Mutating a minibinder against an Acidobacteriota toxin

The target is a toxin from Acidobacteriota, or possibly one domain of it: MAKYIITAQAEKDIDEILIYIATDNLDAALVFNNRLTDLFEMLADNTQAGRERPELKEELRSFPEDNYLIFYRLWGGKVAIVRVLYAARDLDELFA

The starting binder has this sequence: MELKWSLSDNLKFTLVREDGSDDTYDLPMTMILYSKDGKTVEFELTKTVTVPKEEFTFMRAKRDLLEFMKEGVEELKKR

The predicted pose of the binder on its target:
Amino acid sequence: MAKYIITAQAEKDIDEILIYIATDNLDAALVFNNRLTDLFEMLADNTQAGRERPELKEELRSFPEDNYLIFYRLWGGKVAIVRVLYAARDLDELFA
Amino acid sequence: MELKWSLSDNLKFTLVREDGSDDTYDLPMTMILYSKDGKTVEFELTKTVTVPKEEFTFMRAKRDLLEFMKEGVEELKKR
Repeated sequence: MAKYIITAQAEKDIDEILIYIATDNLDAALVFNNRLTDLFEMLADNTQAGRERPELKEELRSFPEDNYLIFYRLWGGKVAIVRVLYAARDLDELFA
Repeated sequence: MELKWSLSDNLKFTLVREDGSDDTYDLPMTMILYSKDGKTVEFELTKTVTVPKEEFTFMRAKRDLLEFMKEGVEELKKR
């Protein structure tokens, strides 16, 4: 049984980031993928590690990784990774 | 010589279950070699991976894809 859930939109976010990095450096893309894997497992074990983001959406939390923010919430007692976004993005439109 | 690849075809996984005990999926990859004068050669590669059912995850599949792409790059460099 997986320790966490990745939503379809988060999968798309991750794919887009991996394509961006891999086009420049495959080793860097692999490193990033492994770091995300470890981070998602840490969040699954420490569900309150992220900053609450009620200004964006109820029950949403975020956690930084490099130039990205990992957005997640609890769903059925499990962490659900909702989005993985470049940290400088305008977030208001994405969670309206 | 410069190697570039398209990820659109490589992000699609086909789950093929032979007996339901393990998941099998294909990692399709298109690799495009670019020469300095703009000529290209396109390679279509596929690797089939079998994993224990409980070990299949999105992140594992992406790791396998990226590792296969590295193998392809290294193989093409030998040519």

All structures and binding effects described here are predicted by computer, and none has been measured.

1. Problem: Would F to N at position 58 and R to V at position 63 hurt the starting binder's predicted grip? Solution: Yes, they are predicted to hurt badly, so the starting design remains the running best. On the binder's helix, F58 lies against target I6, E11, I14 and D15, and R63 against target L30. Both replacements are shorter and may cover less of that surface, but the mutant has no reliable pose to show which matters.

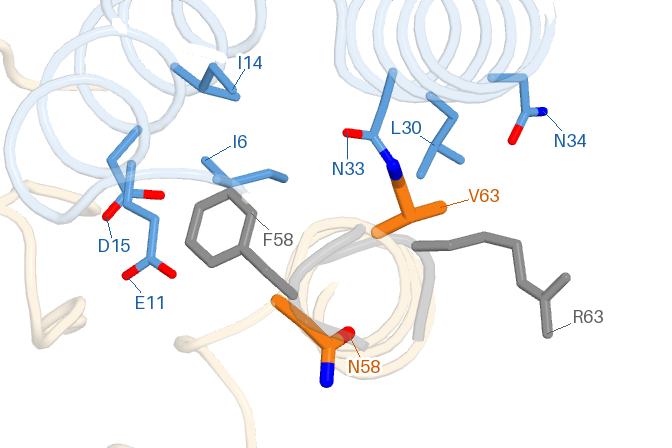
F to N at position 58 and R to V at position 63 near target I6, E11, I14, D15 and L30, with old side chains gray, new ones orange and target residues blue. Only one of the repeated predictions is pictured each time, with dashes for its possible hydrogen bonds; the discussion ignores those that don't recur across predictions.

2. Problem: Are K to Y at position 62 and R to Y at position 63 cause for worry? Solution: Yes, binding is predicted to worsen sharply, and both are dropped. Binder K62, also on the helix, forms a salt bridge with target D15 and touches L18, while binder R63 meets target L30. The mutant's placement is uncertain, but neutral tyrosine cannot form that bridge, which is one plausible cost.

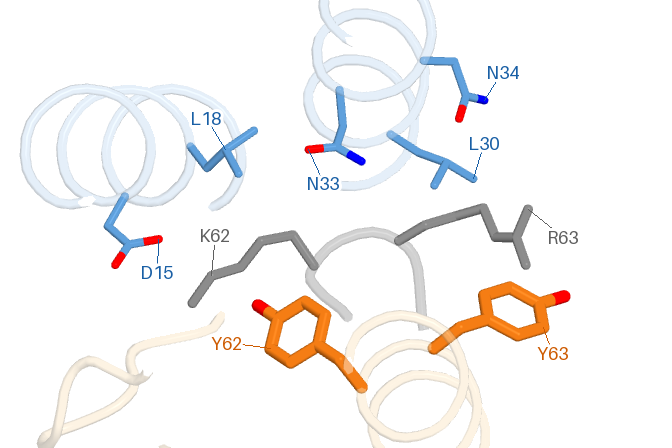
K to Y at position 62 and R to Y at position 63, overlaid on the earlier pose, near target D15, L18 and L30.

3. Problem: Is it worth combining L to D at position 7 with L to F at position 66? Solution: Probably not; predicted binding falls, and the running best stands. L7, on the binder's first strand, touches target I19, and L66, on its helix, rests on target A29, L30 and N33. With no dependable pose, either a charge beside I19 or crowding by the larger ring could be responsible.

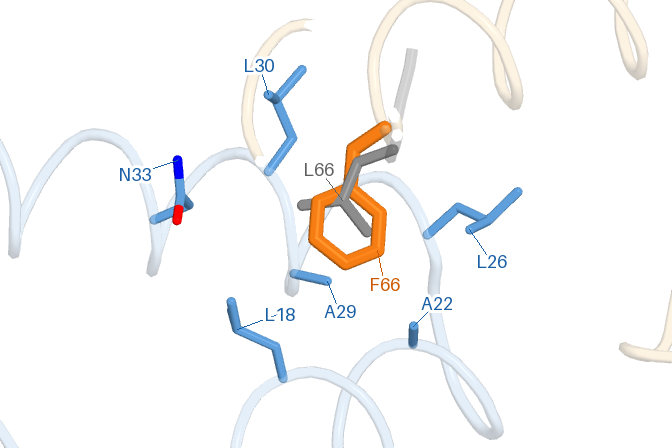
L to F at position 66, with target L26, A29, L30 and N33.

4. Problem: Would K to E at position 62 and M to L at position 69 weaken predicted binding? Solution: Yes, a large loss is expected, and neither is kept. Binder M69 touches target L26 from the helix, and leucine preserves its nonpolar character. Glutamate, however, puts a negative charge where binder K62 pairs with target D15. Repulsion is the likelier explanation, though the mutant's contacts are unresolved.

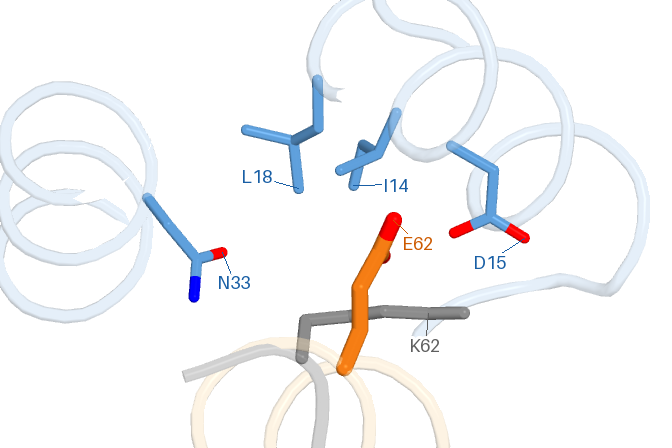
K to E at position 62, with target I14, D15 and L18.

5. Problem: Is there reason to fear F to R at position 58 together with E to W at position 67? Solution: Yes, predicted binding drops steeply, and the pair is discarded. Binder F58 gives target I6 and I14 a nonpolar ring to lie against, and E67 on the same helix touches target L30. A charge near those isoleucines or the bulk of tryptophan might interfere, but no trustworthy pose emerges to decide.

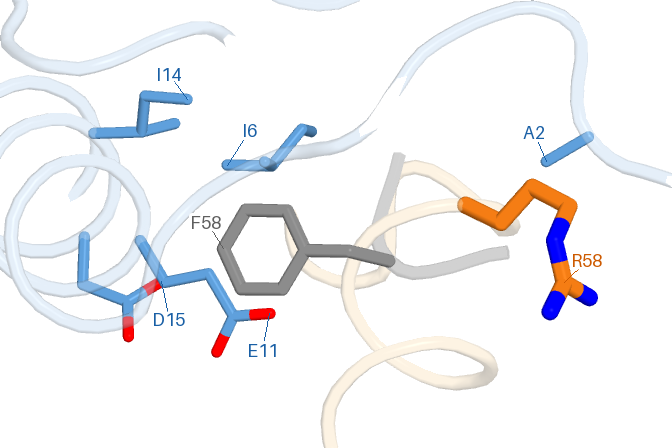
F to R at position 58, overlaid on the earlier pose, near target I6, E11, I14 and D15.

6. Problem: Is F to H at position 58 worthwhile by itself? Solution: Not for binding; little change is expected, and the running best keeps F58. The smaller, more polar ring touches only target E11, giving up I6, I14 and D15. Binder K62 gains a salt bridge to target E11 and contact with I14, while binder M59 stops packing against target N33. The gains may roughly offset the losses.

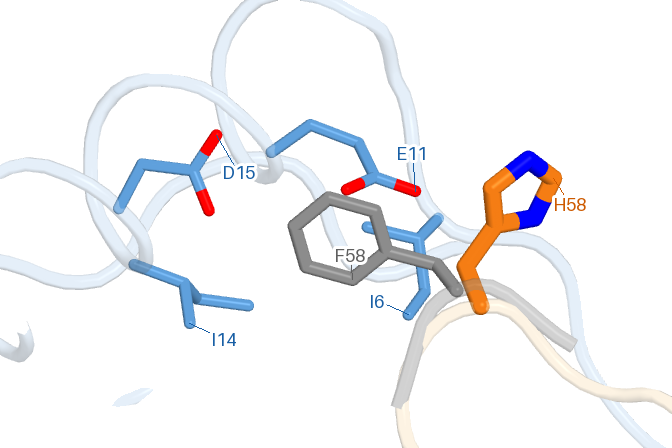
F to H at position 58, with target I6, E11, I14 and D15.

7. Problem: Would M to F at position 59 and K to E at position 62 harm the modelled interaction? Solution: Yes, they are predicted to harm it greatly, and both are set aside. From the binder's helix, M59 reaches target I6, N33, L36, T37 and F40, and its backbone hydrogen-bonds to N33. Phenylalanine may fit there less well, and glutamate again faces target D15. The mutant cannot be placed reliably, and the two effects cannot be separated.

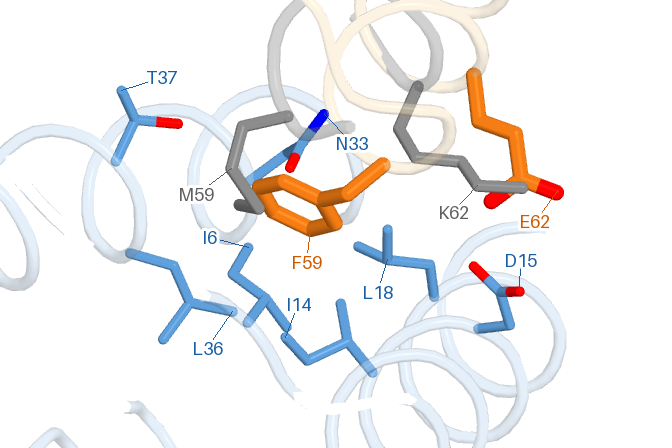
M to F at position 59 and K to E at position 62, with target I6, D15, L18, N33, L36 and T37.

8. Problem: Should K to Y at position 62, on its own, raise concern? Solution: Yes, binding is predicted to become much weaker, so K62 stays. This mutation alone is enough to leave the binder without a convincing pose. Lysine offers a flexible chain to target L18 and a positive tip to target D15, and a stiff, neutral ring presumably cannot do both jobs.

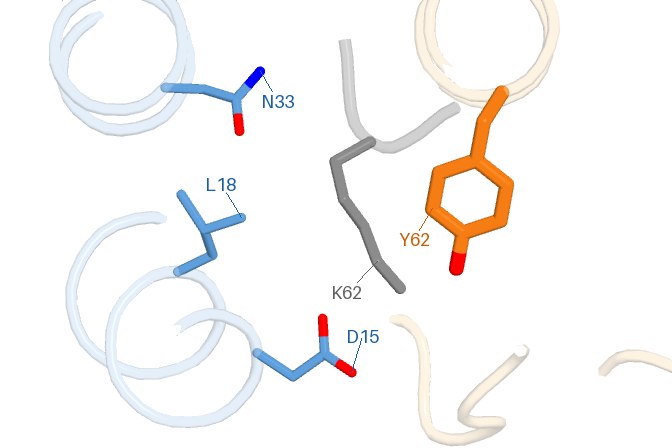
K to Y at position 62, overlaid on the earlier pose, near target D15, L18 and N33.

9. Problem: Would M to F at position 59 with R to V at position 63 pay off? Solution: Probably not; a steep fall in binding is predicted, and the running best is unchanged. The ring may crowd the site binder M59 occupies near target L36 and T37. Valine, which suits helices poorly, may also miss the contact binder R63 makes with target L30. Both ideas are tentative, since the mutant's pose is unsettled.

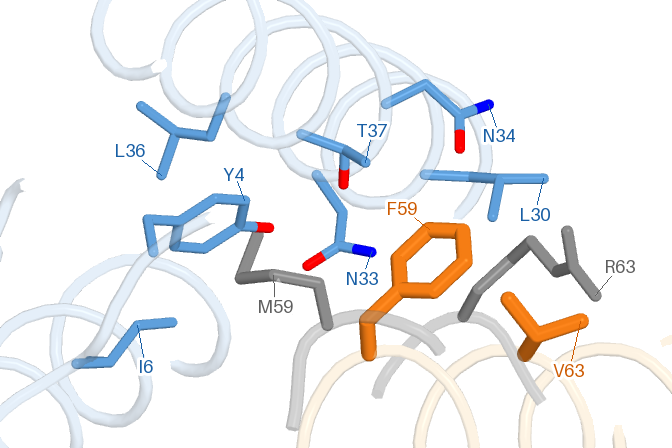
M to F at position 59 and R to V at position 63, overlaid on the earlier pose, near target I6, L30, L36 and T37.

10. Problem: Would M to H at position 59 and L to E at position 66 loosen the predicted hold on the target? Solution: Yes, a major loss is predicted, and the mutant is not adopted. Histidine brings a polar ring to binder M59's site, which includes polar target N33 and T37. Glutamate brings a charge to the nonpolar target A29 and L30, where binder L66 sits. That looks the poorer match, although there is no firm pose to confirm it.

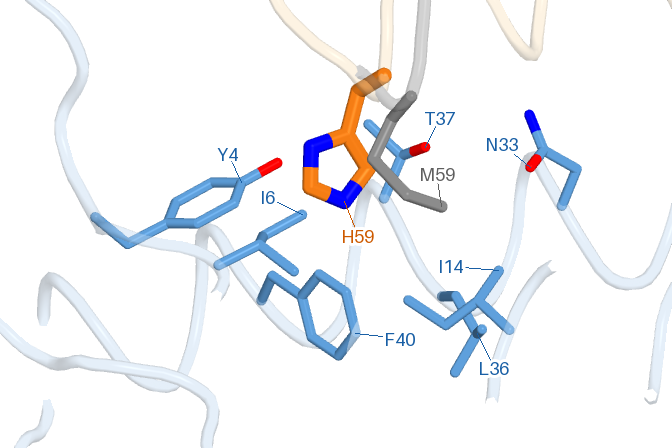
M to H at position 59, overlaid on the earlier pose, near target I6, N33, L36, T37 and F40.

11. Problem: Is F to Y at position 58 anything to worry about? Solution: No, it seems to leave predicted binding alone, and F58 is retained. Tyrosine still lies against target I6, E11 and I14, and it hydrogen-bonds to target D15 and the backbone of E11. These bonds may only repay the cost of taking polar groups out of water.

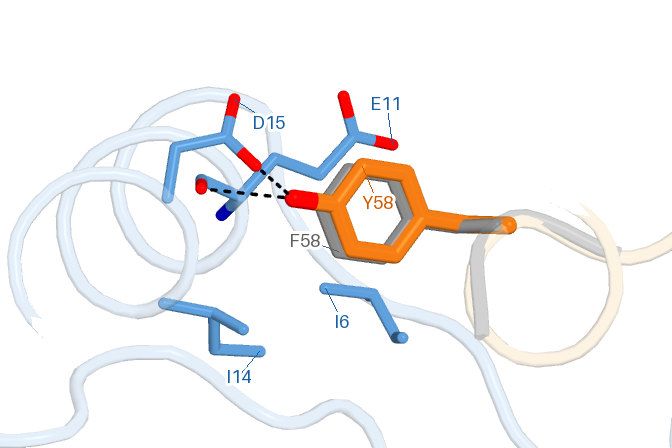
F to Y at position 58, with target I6, E11, I14 and D15.

12. Problem: Are M to I at position 59 and L to A at position 66 worth making? Solution: Probably not; binding is predicted to fall a long way, and neither is carried forward. Branched isoleucine may lack binder M59's reach toward target F40, and alanine removes most of the side chain covering target A29 and L30. Thinner packing is a reasonable guess, as the mutant finds no clear pose.

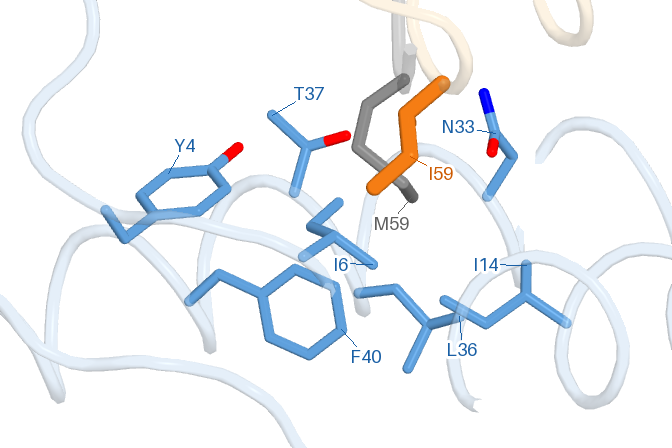
M to I at position 59, with target I6, L36, T37 and F40.

13. Problem: Would M to Q at position 59 and L to A at position 66 damage predicted binding? Solution: Yes, severe damage is expected, and the starting design is still the running best. Glutamine has about methionine's length but offers a polar tip to target I6, L36 and F40. Again the pose is unreliable. Alanine at binder position 66 is shared with mutant 12, making it a suspect, though it is never tested alone.

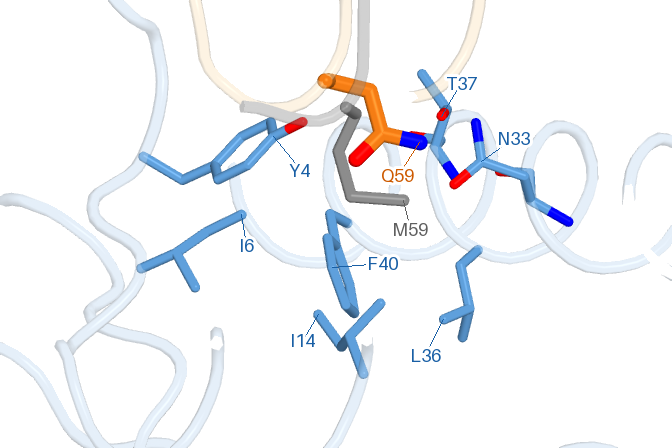
M to Q at position 59, overlaid on the earlier pose, near target I6, L36, T37 and F40.

14. Problem: Should S to T at position 21 with M to H at position 59 cause concern? Solution: No, they are predicted to enhance binding greatly, and this mutant becomes the running best. Position 21, on the binder's second strand, has no lasting target contact before or after. Binder H59 keeps methionine's contacts with target I6 and F40 and adds a hydrogen bond to T37, so it appears to suit this partly polar site. On the first strand, binder W5 leaves target L26 and gains D15, L18 and I19. Binder L7 loses target I19, and binder F58 loses target I6. Histidine is the more obvious contributor, but the gain belongs to the pair. Its presence here also points suspicion at E66 in mutant 10.

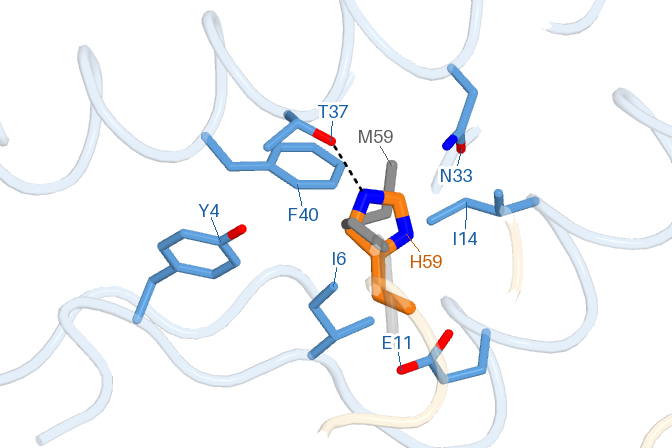
M to H at position 59, with target I6, N33, T37 and F40.

15. Problem: Is it worth adding W to F at position 5 and K to R at position 62? Solution: Probably not; predicted binding falls far below that of mutant 14, which remains the running best. There, binder W5 covers target D15, L18 and I19, while binder K62 forms salt bridges with target E11 and D15 and touches I14 and L18. Arginine keeps the charge, whereas phenylalanine shrinks the ring and may cover too little. No credible pose is available to check this.

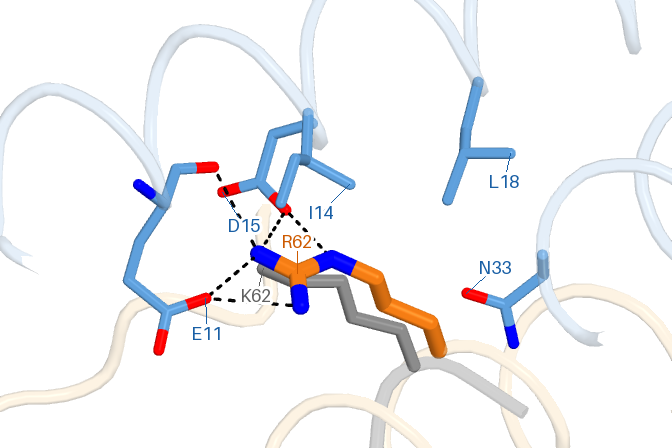
K to R at position 62, with target E11, I14, D15 and L18.

16. Problem: Would L to R at position 3 hurt the computed interaction? Solution: Yes, it is predicted to hurt a great deal, so L3 stays. This residue on the binder's first strand only grazes target D15, and arginine makes no persistent target contact. Elsewhere, binder H59 gains contact with target L36. These small changes do not explain so large a loss.

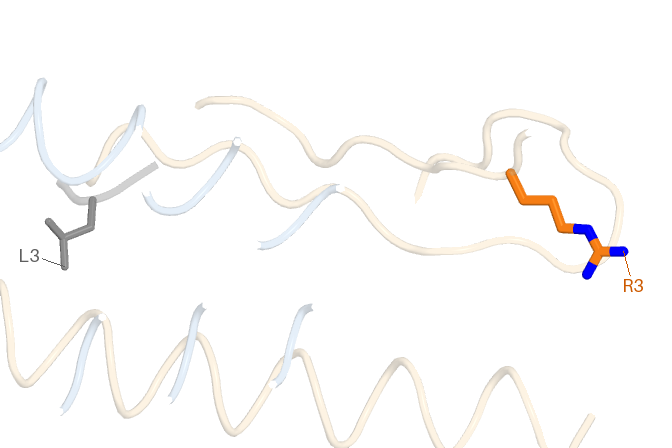
L to R at position 3, with the earlier binder overlaid on the new pose and no target residue near enough to draw.

17. Problem: Is K to A at position 70 a worry? Solution: Yes, binding is predicted to worsen, and lysine is kept. K70, farther along the binder's helix, forms a salt bridge with target D27. Alanine touches target L26 but cannot pair with the aspartate, and that small nonpolar contact apparently does not make up the difference.

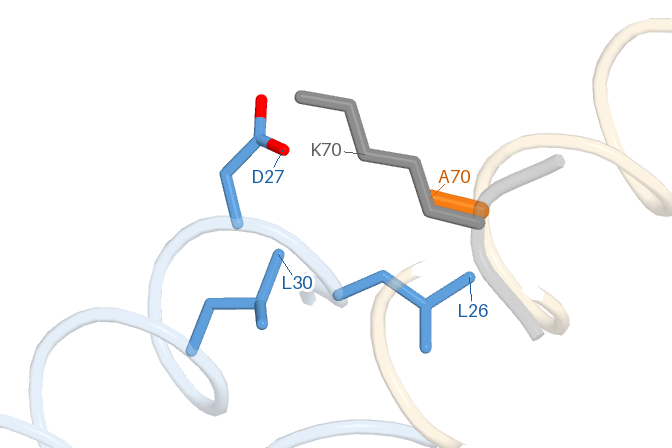
K to A at position 70, with target L26, D27 and L30.

18. Problem: Is K to R at position 62 worth making alone? Solution: Probably, yes. A gain in binding is predicted, and this mutant becomes the running best. Arginine keeps lysine's salt bridge to target D15 and contact with L18, but gives up E11 and I14. Meanwhile, binder F58 picks up target I6 and I14, and binder H59 picks up target L36. Arginine may preserve the charge pairing while letting its neighbors pack more closely. The outcome also implicates W to F at position 5 in mutant 15's loss, at least alongside arginine.

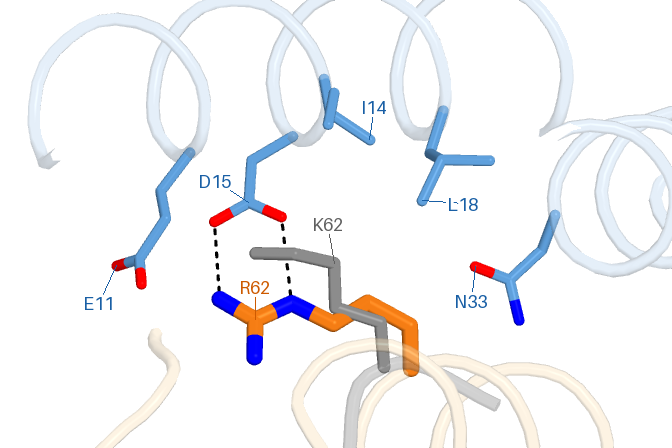
K to R at position 62, with target E11, I14, D15 and L18.

The best design overall is mutant 18, which carries S to T at position 21, M to H at position 59 and K to R at position 62. It is predicted to bind far better than the start, and its interface is modelled with confidence.

Its sequence is: MELKWSLSDNLKFTLVREDGTDDTYDLPMTMILYSKDGKTVEFELTKTVTVPKEEFTFHRARRDLLEFMKEGVEELKKR

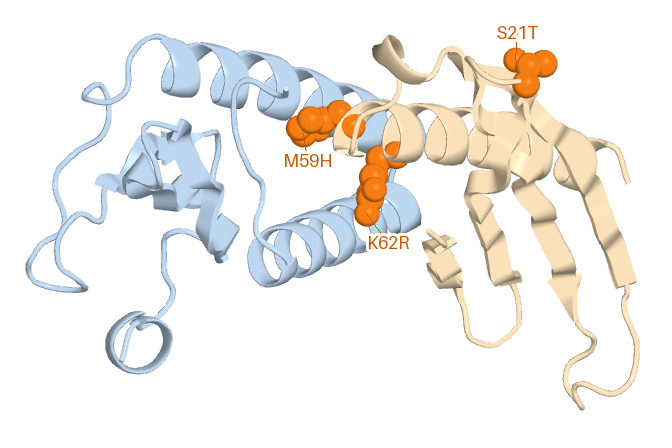
The whole final complex, with the target pale blue, the binder pale orange and the side chains that differ from the start as orange spheres.

For this target, the predictions favor a binder helix that covers nonpolar surface and sets positive charges opposite two aspartates. Binder position 62 needs a long, positive side chain for target D15 and L18, preferably arginine, and lysine at binder position 70 serves target D27. Histidine is favored at binder position 59, tested in company with T21. In the final model it hydrogen-bonds to target N33 and T37 and lies against L36 and F40. Binder position 58 accepts phenylalanine, tyrosine or histidine near target E11, with no clear preference in the starting design.

The predictions also favor keeping binder W5 over target D15, L18 and I19, and binder L66 over target A29 and L30, though the evidence for both comes from double mutants. Binder L7 on target A22, E67 on target L30, and M69 and V73 on target L26 complete the interface. The clearest things to avoid are tyrosine at binder position 62, alanine at 70 and arginine at 3. Glutamate at 62 and charged, smaller or bulkier residues at 66 also look unfavorable, but are seen only alongside other mutations.